User: Which surface of the hydrogenase maturation factor HypA does this 81-residue minibinder cover?

Target: MHELSLCEAIAGLVKTHAEGRHVEVVRVRIGALRQVVPDSLSFCWMLVRDAEDMPDAELELECVTAAVRCRACRRQSEITSAWSIWCPQCDSPDVEVMRGNEFLVTSLDVS

Starting binder: GLNMPEAARLIARIRELVGKIRVIGQNPALNKEEFYDESDAHDLEYLDTVKRLLVVGGENADVWRAMTEQTRELLEISRNA

The two are predicted to dock like this:
Amino acid sequence: MHELSLCEAIAGLVKTHAEGRHVEVVRVRIGALRQVVPDSLSFCWMLVRDAEDMPDAELELECVTAAVRCRACRRQSEITSAWSIWCPQCDSPDVEVMRGNEFLVTSLDVS
Amino acid sequence: GLNMPEAARLIARIRELVGKIRVIGQNPALNKEEFYDESDAHDLEYLDTVKRLLVVGGENADVWRAMTEQTRELLEISRNA
């Protein structure tokens, strides 16, 4: 299960950066290639924040679309599936992933 | 509303799932990625079972406390694996 382990990782980063302050909002950027279901991640966060003694910490998600650049035809294209990482215009598998693998805490609101 | 026999059954199931994951986490031959791979099906069922438990009795303080205790145990197992 990736959502539960992702929430554990988020909680660890939050505790480190919050430095004991009360956490109000956690902002996380997640790329589409991470294959995370946003509603499932938010549900897991509800459980994890309570277990980690941050029951007021709300999770705000920014979902980033995936894109590749084809080395064969040189076009950049959005892709919708982690199972289909190839150029949708020419079917070449020789592509560079330009975005979609993001997983990071981008900001915290603390008090 | 609250269905206490069903809630008790679901609580027993989440405890059982955490126990299975604990056994996997105690295997010294597994690295962290292998631990996640071996426990993945149990983790998925854990979350599904918790969702069902919340439907049955999610506003009940005793139900919520039991879920939080098991979630803490699960996170401790994962942290130590």

Expert: It covers the target's N-terminal stretch, M1 to E8, and a neighboring helix, F43 to E52. The target's L4, F43, L47, V48 and A51 offer a nonpolar surface, and its E8, D50 and E52 add negative charge. The binder lays its second and third helices across this patch. All structures and outcomes here are computed rather than measured, with each swap judged by how favorable the modelled interface looks.

User: What does T71M do in the binder's third helix?

Expert: Predicted affinity decreases. Threonine sits against the target's L47 and A51, whereas the methionine variant cannot be placed reliably on the target. The longer side chain may need more room than this spot allows.

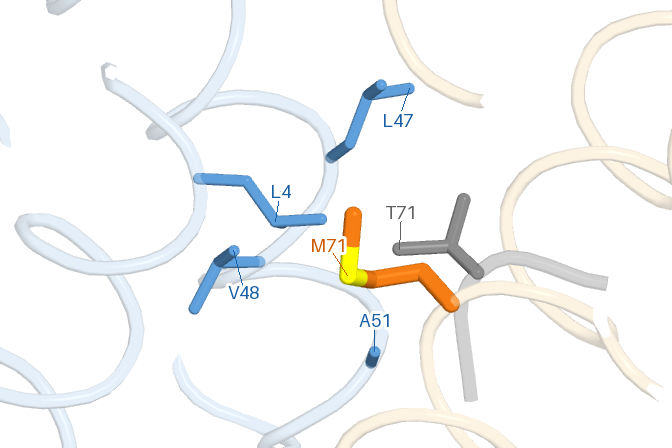
T71M near target L4, L47, V48 and A51, with the old side chain gray, the new one orange and target residues blue. These views use one predicted model apiece and draw its polar contacts as dashes; the discussion ignores those that don't recur across predictions.

User: And R79Y, near the binder's C-terminus?

Expert: It lowers predicted affinity. Arginine forms a salt bridge with the target's E52 and a backbone hydrogen bond to its E8. The tyrosine variant has no dependable pose, but losing a positive charge beside two glutamates is a plausible cost.

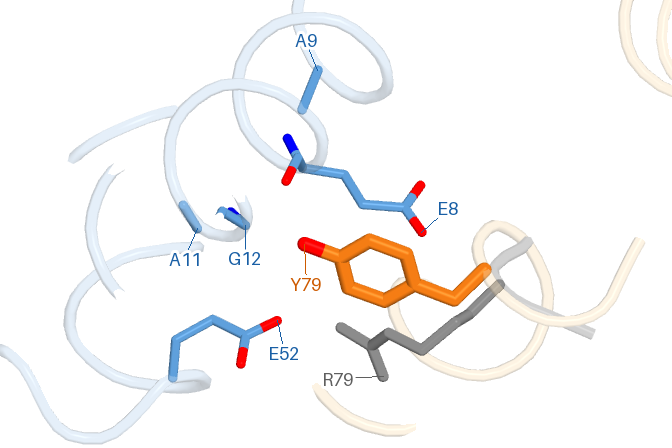
R79Y overlaid on the earlier design's pose, near target E8 and E52.

User: How does T68H fare?

Expert: Predicted affinity falls. This third-helix threonine rests against the target's D50. With histidine the binding geometry is uncertain, so crowding by the ring is only a possible explanation.

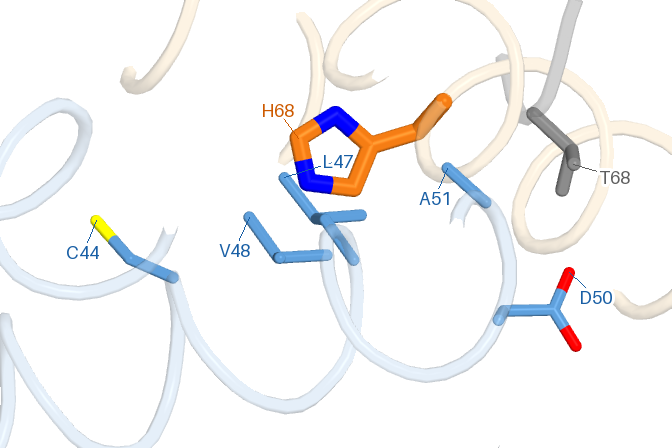
T68H superimposed on the earlier pose, with target L47, D50 and A51.

User: What about L75R?

Expert: The swap decreases predicted affinity. Leucine reaches from the third helix to the target's V48, E8 and E52. Arginine might seem suited to those glutamates, yet no convincing complex emerges. Nonpolar contact with V48 may matter more here than complementary charge.

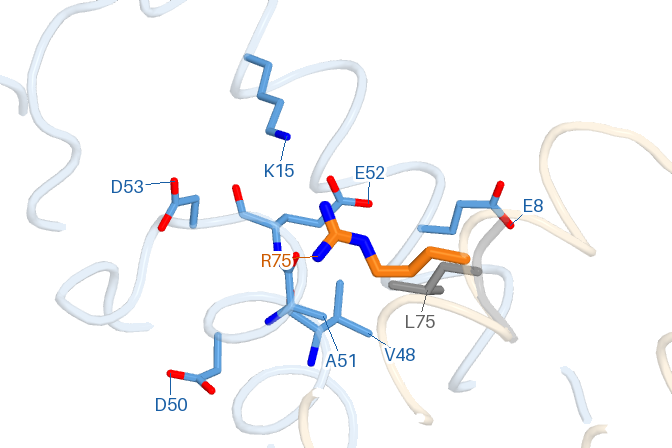
L75R laid onto the earlier pose, among target E8, V48 and E52.

User: What happens with R79M?

Expert: Predicted affinity goes down, and the variant's placement is unclear. Methionine is long and flexible like arginine but cannot form its salt bridge to the target's E52. Together with the tyrosine result, this suggests that the charge is useful.

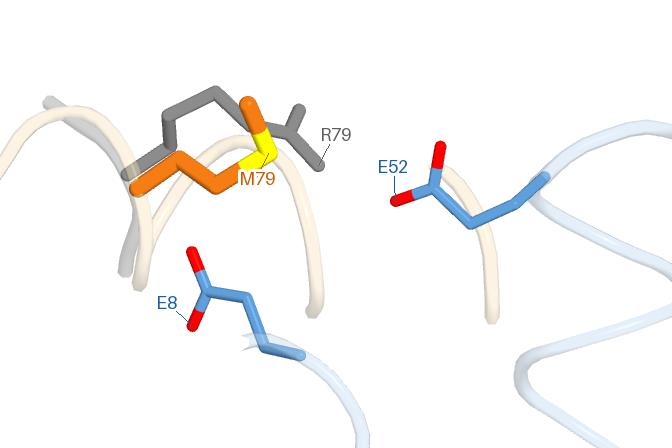
R79M overlaid on the earlier pose, beside target E8 and E52.

User: And T68W+L75W together?

Expert: The pair reduces predicted affinity. The original residues touch the target's D50, E8, V48 and E52, while the variant has no trustworthy arrangement to inspect. Two tryptophans on one helix face may be too bulky, though their effects cannot be separated.

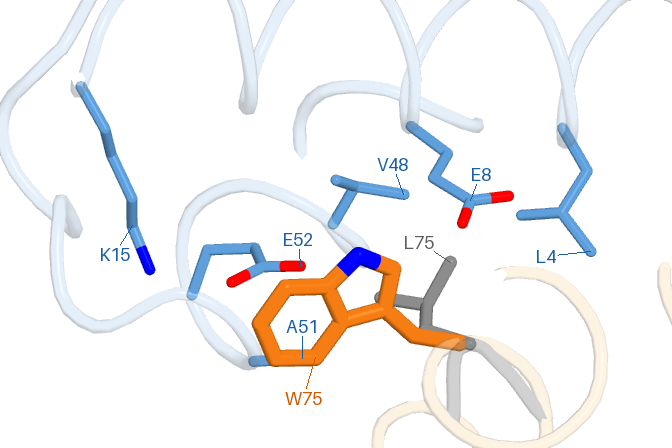
L75W on the earlier pose, with target E8, V48, A51 and E52.

User: How about L47Y+T71F?

Expert: A decrease in predicted affinity follows. The binder's L47, in the second helix, meets the target's C44, and its T71 meets the target's L47 and A51. Where the aromatic replacements would sit is unresolved. Crowding would fit the T71M result too, but either swap could be responsible.

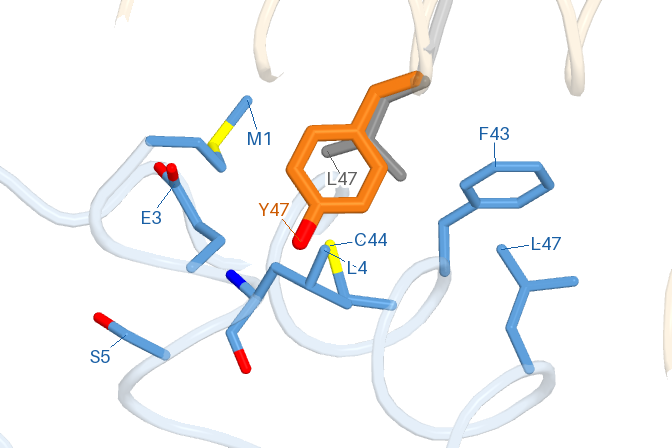
Binder swap L47Y superimposed on the earlier pose, near target L4, F43 and C44.

User: What does L54A do in the second helix?

Expert: Predicted affinity drops. Leucine leans on the target's F43, and the alanine variant finds no reliable pose. A lone methyl group is probably too short to cover that aromatic ring.

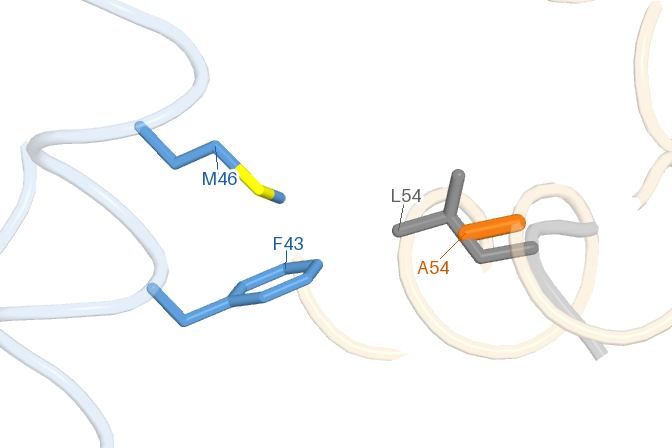
L54A laid onto the earlier pose, with target F43 and M46.

User: And S78K in the third helix?

Expert: This decreases predicted affinity, so the starting sequence remains the best design so far. Serine hydrogen-bonds to the target's E8. Lysine could in principle pair with that glutamate, but the modelled complex is too uncertain to show what it does.

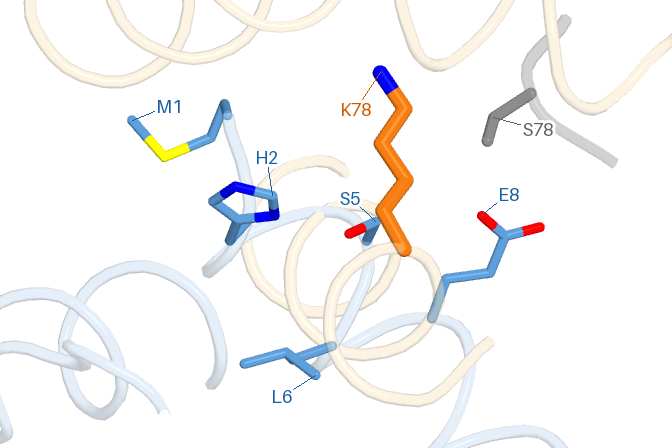
S78K overlaid on the earlier pose, near target S5 and E8.

User: What comes of Y36L in the second helix?

Expert: Predicted affinity increases, making this the best design so far. Tyrosine lies against the target's S5. Leucine keeps that contact and adds a backbone hydrogen bond to the target's H2. A leucine side chain cannot hydrogen-bond, so its smaller size may simply let the helix settle better against the target's N-terminus.

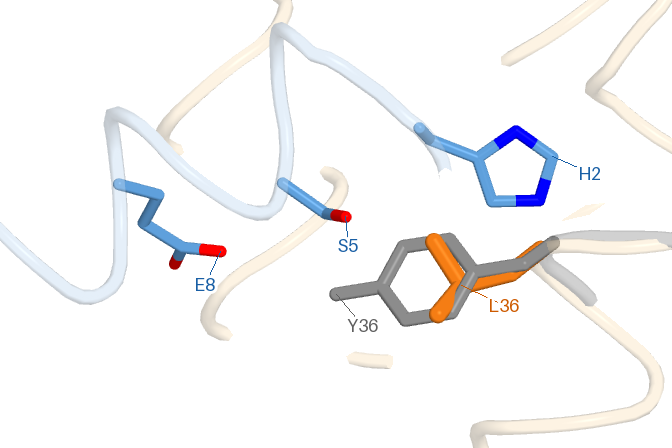
Y36L with target H2, S5 and E8.

User: With Y36L carried forward, what does D40H do?

Expert: It brings predicted affinity down. In this background, the aspartate touches the target's H2 and hydrogen-bonds to it. Histidine does both as well, so the contacts do not explain the difference. The binder keeps D40.

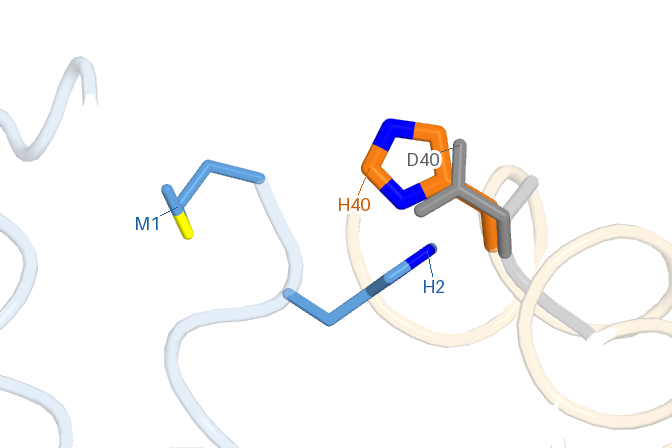
D40H beside target M1 and H2.

User: How does S78I fare in the Y36L design?

Expert: Predicted affinity increases greatly. Serine's hydrogen bond to the target's E8 gives way to isoleucine nestling against the target's L4, S5 and E8. Next door, the binder's R79 trades its backbone hydrogen bond to E8 for close contact with that residue. A branched nonpolar side chain seems to fill space that serine leaves empty, outweighing the lost bonds. Y36L+S78I becomes the best design so far.

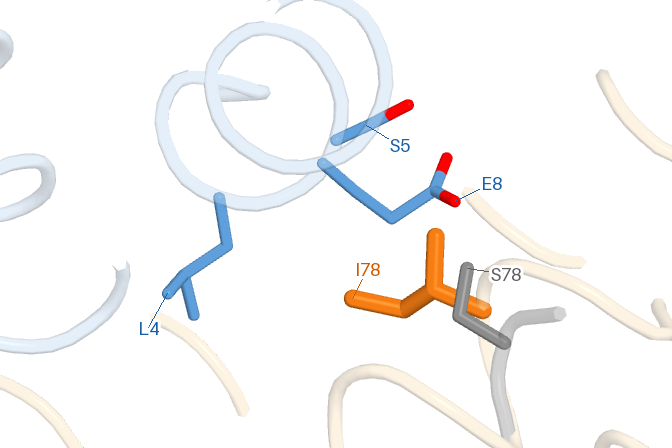
S78I with target L4, S5 and E8.

User: What about L54M on top of that?

Expert: Predicted affinity is essentially unchanged, so leucine stays. Methionine keeps the contact with the target's F43 and also reaches its M46. Meanwhile, binder L36 loses its close fit with target H2, and binder L47 with target F43. The gain and losses may cancel. Read alongside L54A, this suggests that position 54 needs a nonpolar side chain long enough to reach F43.

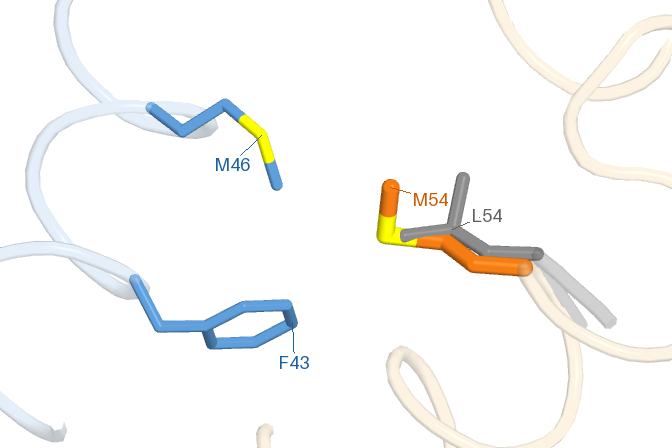
L54M next to target F43 and M46.

User: And I78V?

Expert: Predicted affinity decreases sharply, and isoleucine is retained. Valine is only one carbon smaller, yet it touches the target's S5 without reaching its L4 or E8. The binder's D43 and L47 also lose L4, and its R79 no longer lies against E8, although its L75 picks up L4. That one carbon appears to help seat the surrounding interface.

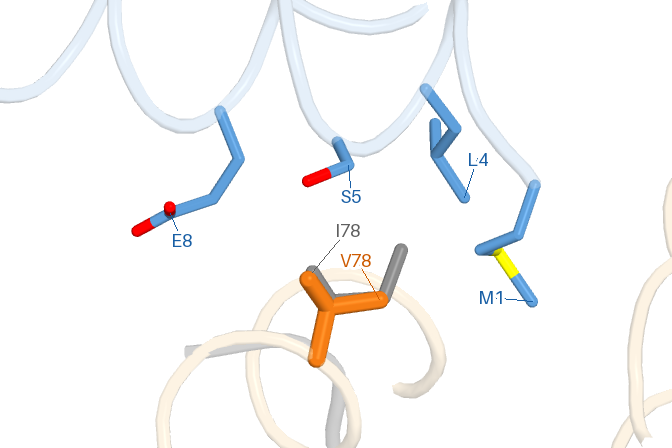
I78V near target L4, S5 and E8.

User: What is the effect of L44Q+M67I?

Expert: Together they raise predicted affinity. In the second helix, leucine 44 simply touches the target's M1, while glutamine hydrogen-bonds to the M1 backbone and to the target's E3. An amide suits such polar partners because it can both donate and accept hydrogen bonds. Position 67, in the third helix, only grazes the target's L47 with either side chain. The contacts point toward L44Q, but no variant isolates it. Both swaps join the best design so far.

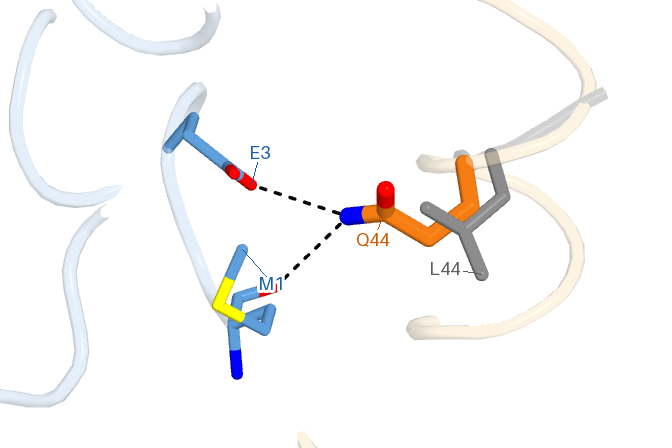
L44Q with target M1 and E3.

User: How does D43Q compare with that design?

Expert: Predicted affinity holds about level, and the swap is not kept. Aspartate and glutamine both rest against the target's L4, though the binder's I78 loses contact with target E8 in the variant. The negative charge at position 43 seems dispensable.

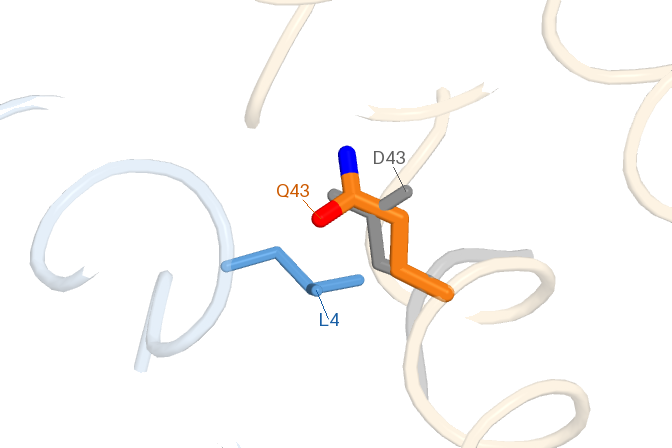
D43Q beside target L4.

User: What does I78K do?

Expert: It decreases predicted affinity. Of isoleucine's target partners, lysine keeps L4 but loses S5 and E8, forming no salt bridge with the glutamate. Binder L36 also comes away from target H2 and S5, and binder L74 from target L4, while binder W64 gains contact with target M46. Still reaching L4 may be why lysine costs less than valine. Since it also fares worse than serine in the starting design, length alone seems insufficient.

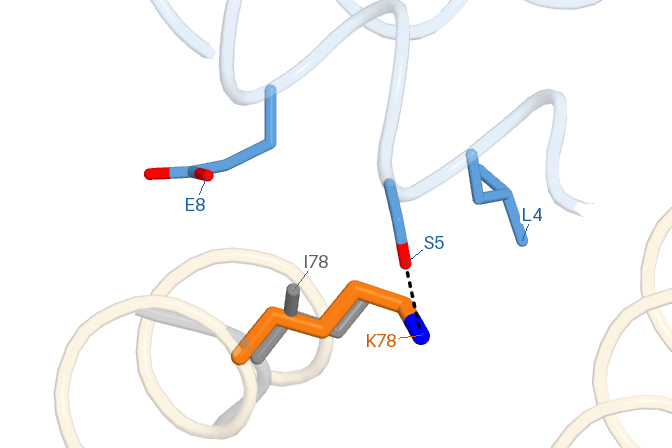
I78K with target L4, S5 and E8.

User: Which design comes out best overall?

Expert: The one carrying Y36L+L44Q+M67I+S78I. Its predicted affinity is far above that of the start, and its interface is modelled with confidence.

Final binder: GLNMPEAARLIARIRELVGKIRVIGQNPALNKEEFLDESDAHDQEYLDTVKRLLVVGGENADVWRAITEQTRELLEIIRNA

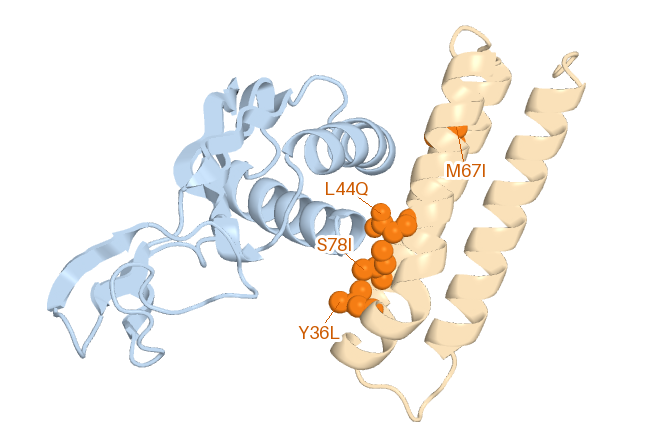
The whole final complex, with the target pale blue, the binder pale orange and side chains that differ from the start as orange spheres.

User: What does this target want from a binder?

Expert: The predictions favor closely fitted aliphatic side chains, flanked by polar partners for the target's N-terminus and acidic residues. The clearest preference is isoleucine at binder position 78, spanning the target's L4, S5 and E8. Leucine is favored over tyrosine at position 36, against the target's H2 and S5.

Along the target's other helix, the binder's L47, V50, K51 and L54 cover F43, with leucine or methionine acceptable at 54. Binder T71 fits against target L47 and A51, binder T68 against target D50, and binder L75 against target V48.

Among polar contacts, the predictions favor binder D40 beside target H2, and binder R79, which in the final model forms salt bridges with target E8 and E52. Binder Q44, favored in combination with I67, hydrogen-bonds to target M1 and E3. Binder R72 pairs with target D53, though no swap tests it.

They disfavor larger side chains at binder positions 68 and 71, arginine at 75, alanine at 54, histidine at 40, uncharged replacements at 79, and valine or lysine at 78. A nearby acidic residue on the target is not enough reason to add a positive charge where a nonpolar side chain already fits.